Client: What chemical problem does this site on acyl-coenzyme A thioesterase THEM4 pose for an 83-residue minibinder?

The target sequence is: MKKISNPYKKMAGYQCFGCAPHNHNGLQMSFAMDGEYMVSEWEPKDYFQGYYNVLHGGIQATLMDEIASWLVQVKLKTAGVTSTMNVRYKKPVSIDKGIIRLRAKLTGQHRNLAEIHVELFGPENELCAESDFVYFTYSREVAVKRLHYPDYEEFFEE

The starting binder is: QTELQRALEFFNGAIDVLRVADGNTPAARDRARKAKSFLSRYAARLDATGLSSRQRVDLFFDLMNELAELSDDELDAWLARND

Modelled complex:
Amino acid sequence: MKKISNPYKKMAGYQCFGCAPHNHNGLQMSFAMDGEYMVSEWEPKDYFQGYYNVLHGGIQATLMDEIASWLVQVKLKTAGVTSTMNVRYKKPVSIDKGIIRLRAKLTGQHRNLAEIHVELFGPENELCAESDFVYFTYSREVAVKRLHYPDYEEFFEE
Amino acid sequence: QTELQRALEFFNGAIDVLRVADGNTPAARDRARKAKSFLSRYAARLDATGLSSRQRVDLFFDLMNELAELSDDELDAWLARND
């Protein structure tokens, strides 16, 4: 398992809702690569609930979109945007039962389109939600010039 | 809605992401306008062909991928010639 650093954190004005480590109003996700999977461990906070003590479905979707984006950035070495997301909710996620886990895997690629499968596991390692994404990927030149895509090696700096 | 029309809508969205990322300056807005106008005309031209739906979409993506390889100056010049 290889830890992924967030090279965007040094960028002035960086406040990503999903992954900025200094954005205390956001999700503050962190990531690692484990074989073909991007993985993330995340602890729910009570202000992310929908129904009482249940993690909001929209927050679950945001977590899954963020890990899919990081898979594109690290595995495909470019930036992308979500074209479609199909989420299936299987079991509720309790806010107060501890760490949840996500994993994302590339399942297909055609031209500028990347297909990604994401799974969200609850505190008892039960599959609570899963999703299928289509991402549109930019060329690396566009990603660097317009979207601040970093030097690739920075994803692996401590 | 056809597969080509869905592709056109998607690329229009992607162009707008870049416009906003570029600061939504008058120049960025003009580039986005020219790009969207070209995509619409190209999609219409492909619809007028005898090609299959799959072939039309593949050609549409092929051109967009080739344009994505251009530098900013090359793309602006290309869009100006095709405006």

Consultant: The site combines hydrophobic and aromatic side chains with polar and charged ones, spread over strands, loops and a helical stretch. A binder has to shield the greasy surface from water without burying polar groups unpaired. All structures and outcomes here are computed predictions, not experimental measurements. Each trial is compared with the baseline, the best design so far.

Client: Does F61R, in binder helix 3, reduce affinity for the target?

Consultant: Yes, predicted affinity decreases, so the starting design remains the baseline. Neither version has a reliable placement on the target, so contacts cannot explain the cost of exchanging an aromatic ring for a positive charge.

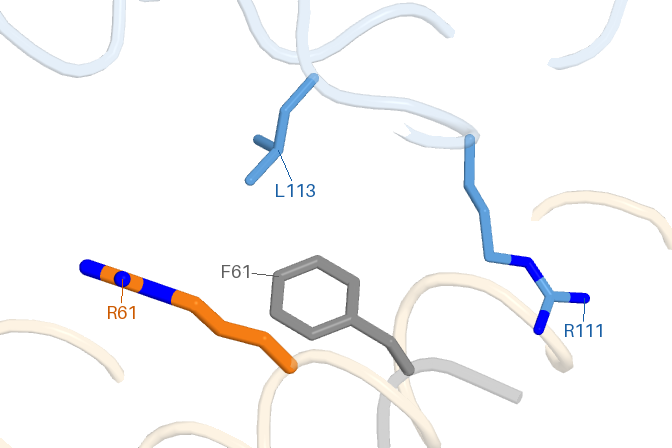
F61R with target Arg111 and Leu113; close-ups show the old side chain in gray, the new one in orange and target residues in blue. Here and below, any dashes link polar atoms that lie close in one sampled model; a bond that most other predictions lack is treated as absent in the text.

Client: Does D62E, next along that helix, weaken or strengthen the association?

Consultant: It is predicted to weaken it, and Asp62 stays. Glutamate keeps the charge and adds a methylene group, but with both poses uncertain, the reason is unclear.

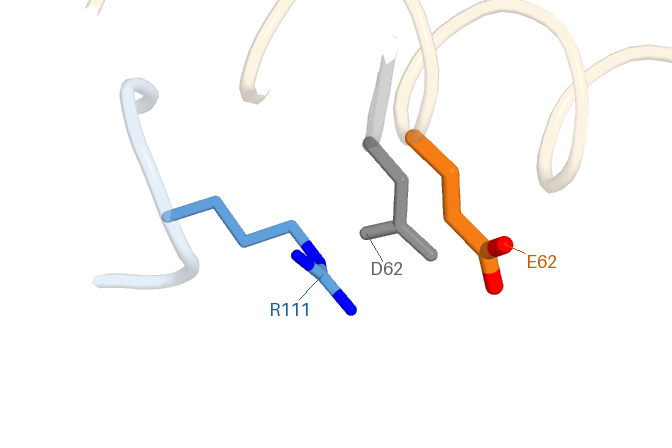
D62E with target Arg111.

Client: Does the M64F variant, also in helix 3, bind less or more avidly than the baseline?

Consultant: Far more avidly, by prediction, and it becomes the baseline. With Met64 the binder has no dependable pose, whereas Phe64 rests against target Phe136 and Tyr138. A rigid, flat ring probably fits this aromatic patch better than a flexible methionine does.

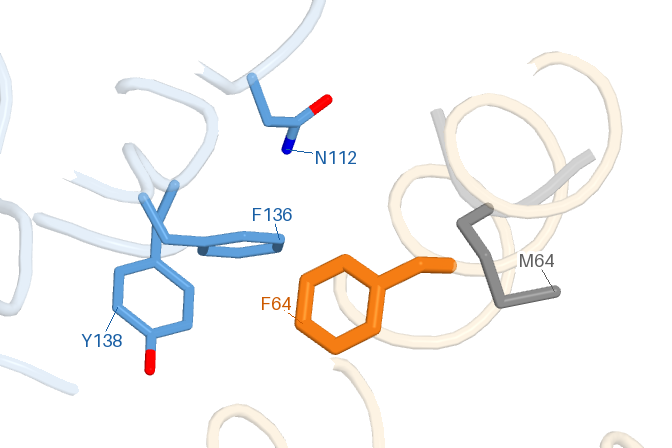
M64F with target Asn112, Phe136 and Tyr138.

Client: What's the binding verdict on A7V, in helix 1?

Consultant: Indifferent: no real change is predicted, so Ala7 stays. Neither side chain keeps in contact with the target, which may be why the added bulk matters little.

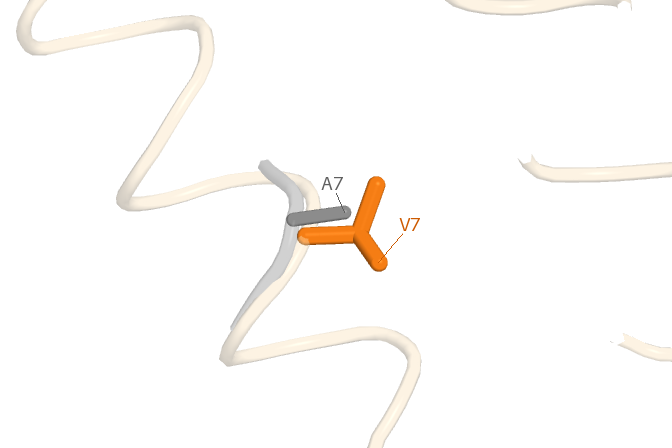
A7V, with no target residue near enough to be drawn.

Client: What is the expected effect of L18R, further along helix 1?

Consultant: It is expected to diminish binding greatly, so Leu18 stays. The leucine nestles among target Tyr138, Val142, Arg146 and Leu147, and with arginine the pose becomes uncertain. A positive charge is probably unwelcome in a largely hydrophobic spot bordered by another arginine.

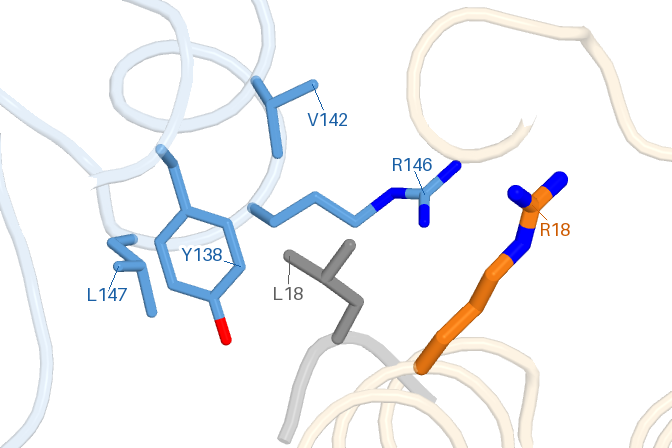
L18R with target Tyr138, Val142, Arg146 and Leu147.

Client: Would ordering N65H, in helix 3, give me a better binder than I have now?

Consultant: No, a much worse one is predicted, and the baseline holds. Binder Asn65 hydrogen bonds to Asn112 in a target loop, while the histidine variant cannot be placed reliably. The larger ring may be unable to reproduce the amide's bonding geometry.

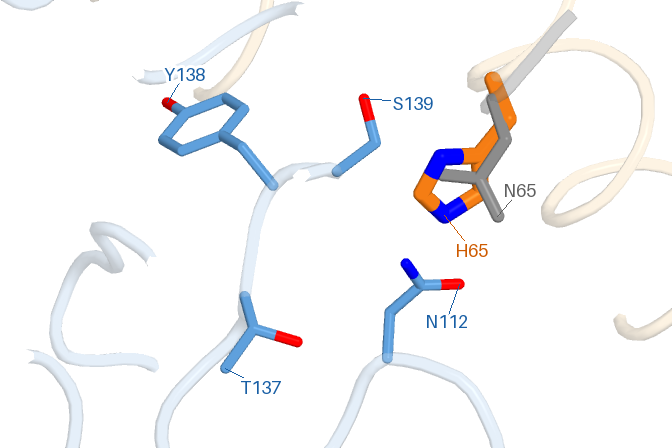
N65H with target Asn112, Thr137, Tyr138 and Ser139.

Client: Does D58G, earlier in helix 3, reduce affinity?

Consultant: Yes, computed affinity falls sharply, so Asp58 stays. The aspartate hydrogen bonds to target His110 and lies against Arg111, whereas glycine only grazes Arg111. Losing an acidic partner for this basic patch is a likely cause, and glycine may also loosen the helix.

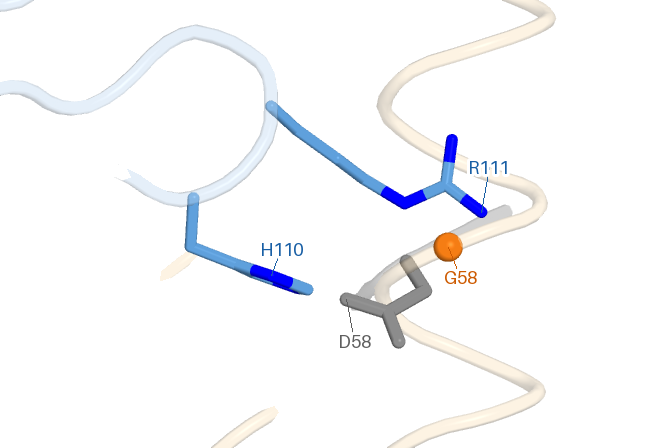
D58G with target His110 and Arg111.

Client: Does A14Y, in helix 1, weaken or strengthen the association?

Consultant: It weakens it greatly in the prediction, and Ala14 stays. Alanine sits against target Phe136 and Tyr138, with its backbone hydrogen bonded to Tyr138. The tyrosine variant has no trustworthy pose, suggesting that the helix approaches too closely here to admit a ring.

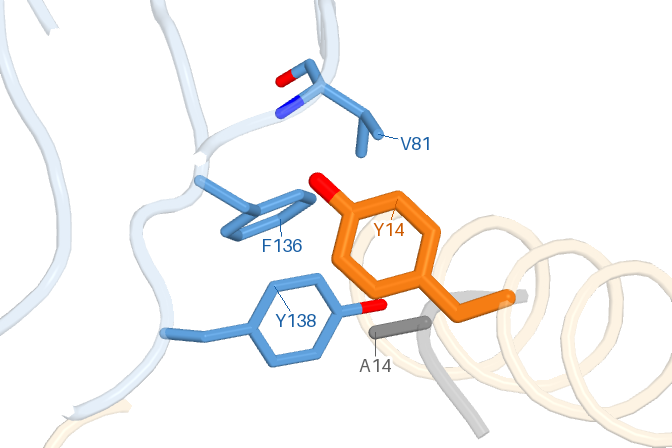
A14Y with target Val81, Phe136 and Tyr138.

Client: Does V17E, a turn further on, bind less or more avidly than the baseline?

Consultant: Less avidly, as modelled, so Val17 stays. Both side chains touch target Val81, but with glutamate, binder Leu18 loses contact with target Val142, and binder Arg31 with target Arg146. A carboxylate is a poor partner for valine and may nudge the binder out of position.

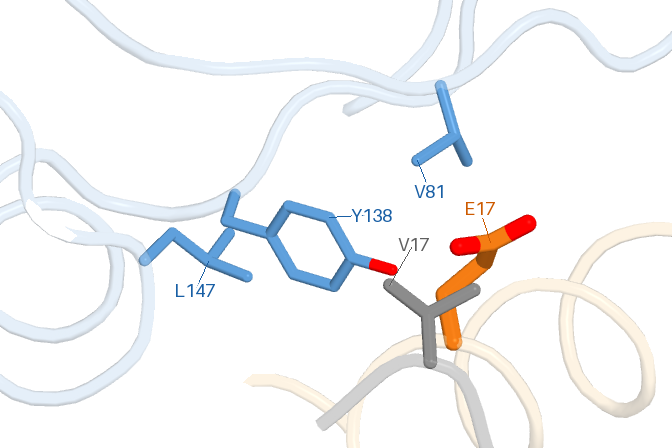
V17E with target Val81, Tyr138 and Leu147.

Client: What's the verdict on E69V, in helix 3?

Consultant: Indifferent: predicted binding is about the same, and Glu69 stays. The glutamate hydrogen bonds to target Ser139 but lies near the like charge of Glu141. Valine gives up the bond and removes the repulsion while still touching target Glu141 and Val142, so the loss and gain may cancel.

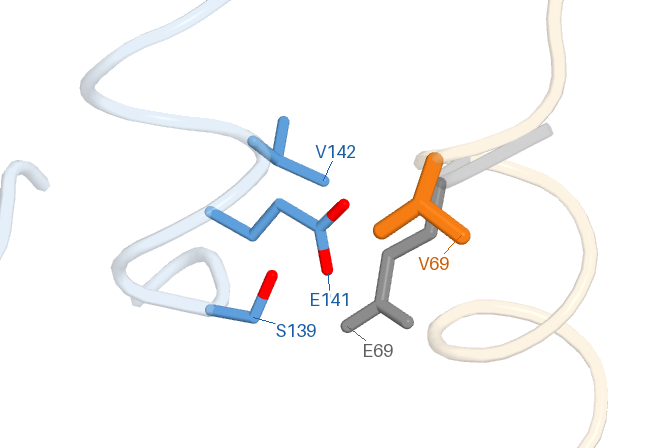
E69V with target Ser139, Glu141 and Val142.

Client: For my report, what is the expected effect of L18G?

Consultant: It is expected to diminish binding severely, leaving the baseline unchanged. Glycine removes the side chain that meets target Tyr138, Val142, Arg146 and Leu147, and no convincing pose remains. Together with L18R, this suggests that the position needs hydrophobic bulk, beyond simply being uncharged.

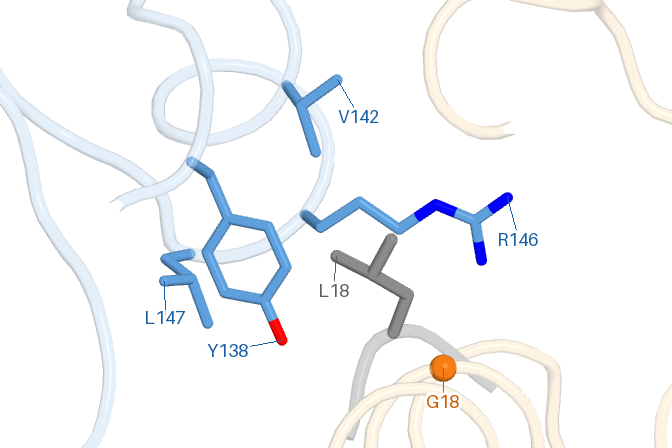
L18G with target Tyr138, Val142, Arg146 and Leu147.

Client: Would ordering F11A, in helix 1, give me a better binder?

Consultant: Yes, a far better one is predicted, and it joins M64F in the baseline. Alanine touches target Phe136, as the phenylalanine does. Next door, binder Phe10 gains contact with Thr84 and Val134 on the target's strands, although binder Asp58 loses its packing against Arg111. Removing the ring plausibly lets helix 1 settle more snugly, so a smaller residue can help its neighbour.

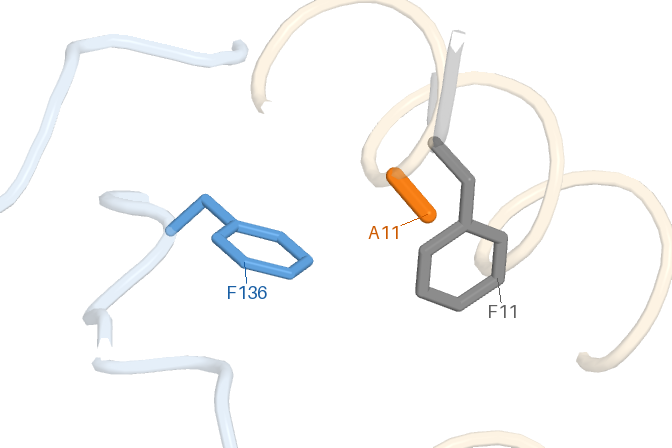
F11A with target Phe136.

Client: On this new baseline, does N65H reduce affinity?

Consultant: Yes, predicted affinity again drops steeply, and Asn65 stays. The asparagine still hydrogen bonds to target Asn112, and histidine again leaves the pose unresolved. The change in helix 1 apparently cannot compensate.

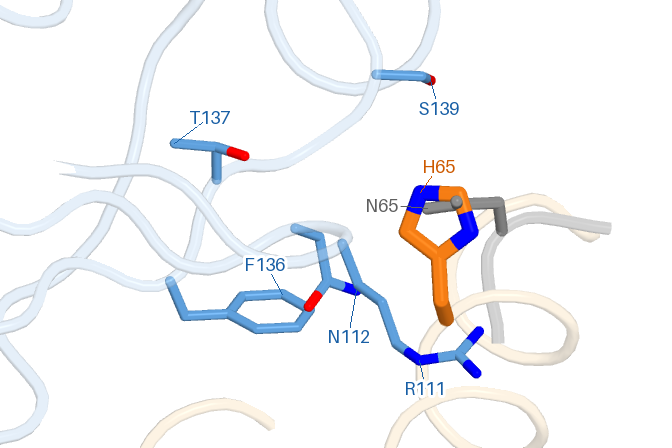
N65H with target Arg111, Asn112, Phe136, Thr137 and Ser139.

Client: Does R54Q, early in helix 3, weaken or strengthen the association?

Consultant: Neither, according to the prediction, so Arg54 stays. Both residues lean on target His110, and glutamine adds a hydrogen bond to it. Such a bond may gain little if it merely replaces one with water.

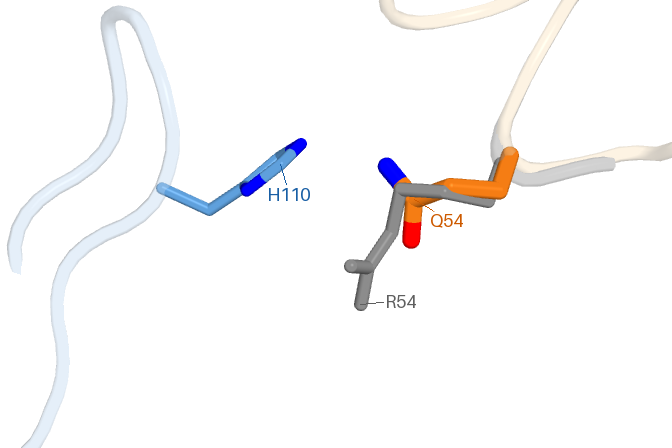
R54Q with target His110.

Client: Does R31K, in helix 2, bind less or more avidly than the baseline?

Consultant: About equally avidly, as computed, and Arg31 stays. Lysine loses the arginine's packing against target Arg146 but keeps a positive charge near it. That packing seems to matter little, and the substitution leaves the effect of removing the charge untested.

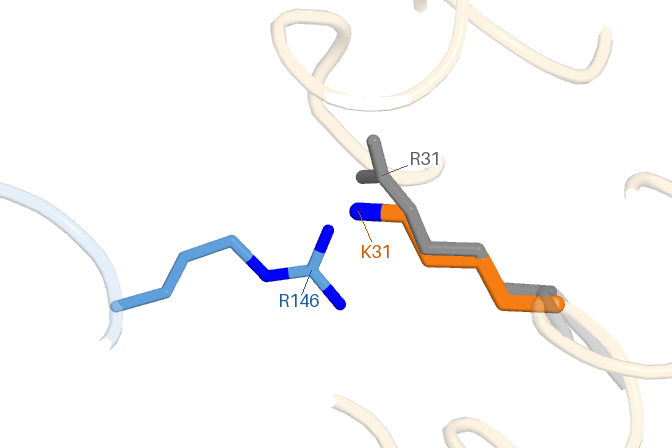
R31K with target Arg146.

Client: What's the binding verdict on F64Y?

Consultant: Indifferent: no real change is expected, so Phe64 stays. Tyrosine keeps contact with target Phe136 and trades Tyr138 for Asn112. Binder Arg31 and Glu69 lose their packing against target Arg146 and Val142 respectively, and binder Ala68 loses its backbone hydrogen bond to Arg146. The contacts do not explain why these losses cost so little, but alongside M64F the result suggests that the aromatic ring is what counts.

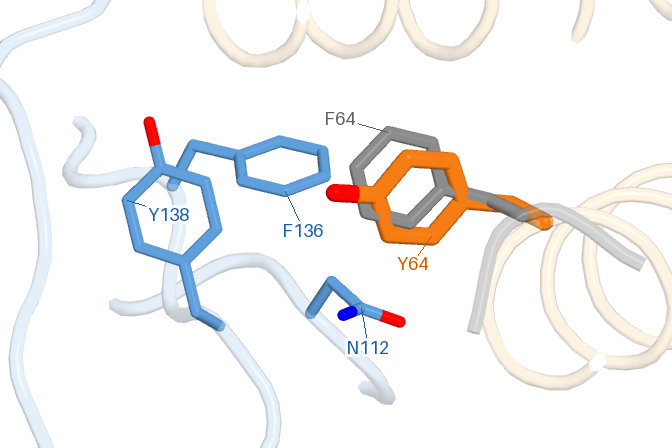
F64Y with target Asn112, Phe136 and Tyr138.

Client: In short, what effect should I expect from A14L?

Consultant: It is expected to diminish binding greatly, so Ala14 stays. Leucine preserves the contacts with target Phe136 and Tyr138, including the backbone hydrogen bond. However, binder Phe10 parts from target Thr84, Ala11 from target Phe136, and Arg31 moves away from target Arg146. As with tyrosine, size is the likely problem: leucine may prop the helix off the surface.

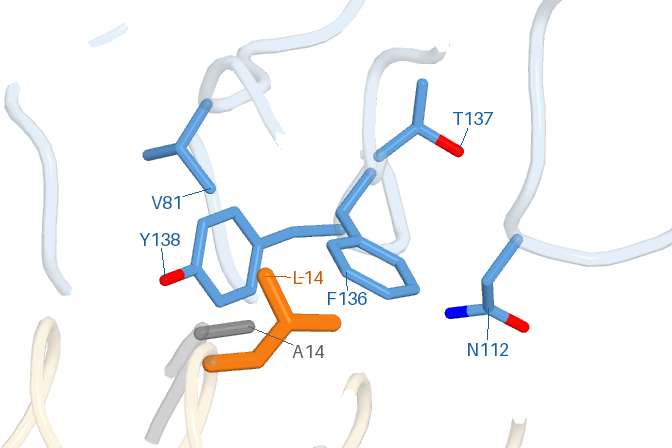
A14L with target Val81, Asn112, Phe136, Thr137 and Tyr138.

Client: Would ordering A11M give me a better binder than I have now?

Consultant: No, a worse one is predicted, and Ala11 stays. Methionine also reaches target Phe136, but binder Phe10 loses target Val134, and binder Arg31 no longer rests on Arg146. Binder Asp58 regains packing against target Arg111 while losing a backbone hydrogen bond to it. Since both methionine and phenylalanine trail alanine, bulk here probably hinders the seating of Phe10.

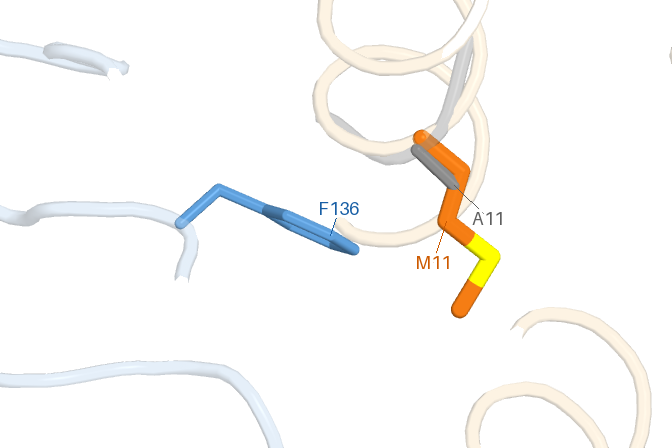
A11M with target Phe136.

Client: Which design is best overall?

Consultant: The F11A/M64F variant, which is predicted to bind far better than the start and has a confidently modelled interface.

Its sequence is: QTELQRALEFANGAIDVLRVADGNTPAARDRARKAKSFLSRYAARLDATGLSSRQRVDLFFDLFNELAELSDDELDAWLARND

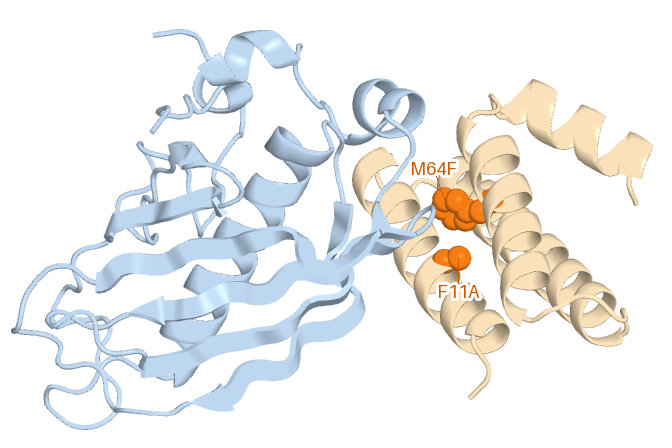
The whole final complex, with the target in pale blue, the binder in pale orange and the F11A/M64F side chains as orange spheres.

Client: What does this target want from a binder?

Consultant: The predictions favor helices 1 and 3 fitted closely around target Phe136 and Tyr138. That calls for an aromatic ring at binder position 64, either phenylalanine or tyrosine, and small residues at 11 and 14. Hydrophobic side chains suit positions 17 and 18, facing target Val81 and the patch around Val142 and Leu147. Binder Phe10 covers the target's strands, and Phe61 lies against target Arg111, Asn112, Leu113 and Phe136.

Among polar contacts, they favor binder Asn65 paired with target Asn112, and Asp58 with target His110 and Arg111. Binder Asp62 and Asp22 form salt bridges to target Arg111 and Arg146 respectively, though no trial varies Asp22 or Phe10. Positions 7, 31, 54 and 69 tolerate the substitutions tried.

The predictions argue against bulk at 11 or 14, the charges tried at 17, 18 and 61, glycine at 18 or 58, a longer acid at 62 and histidine at 65.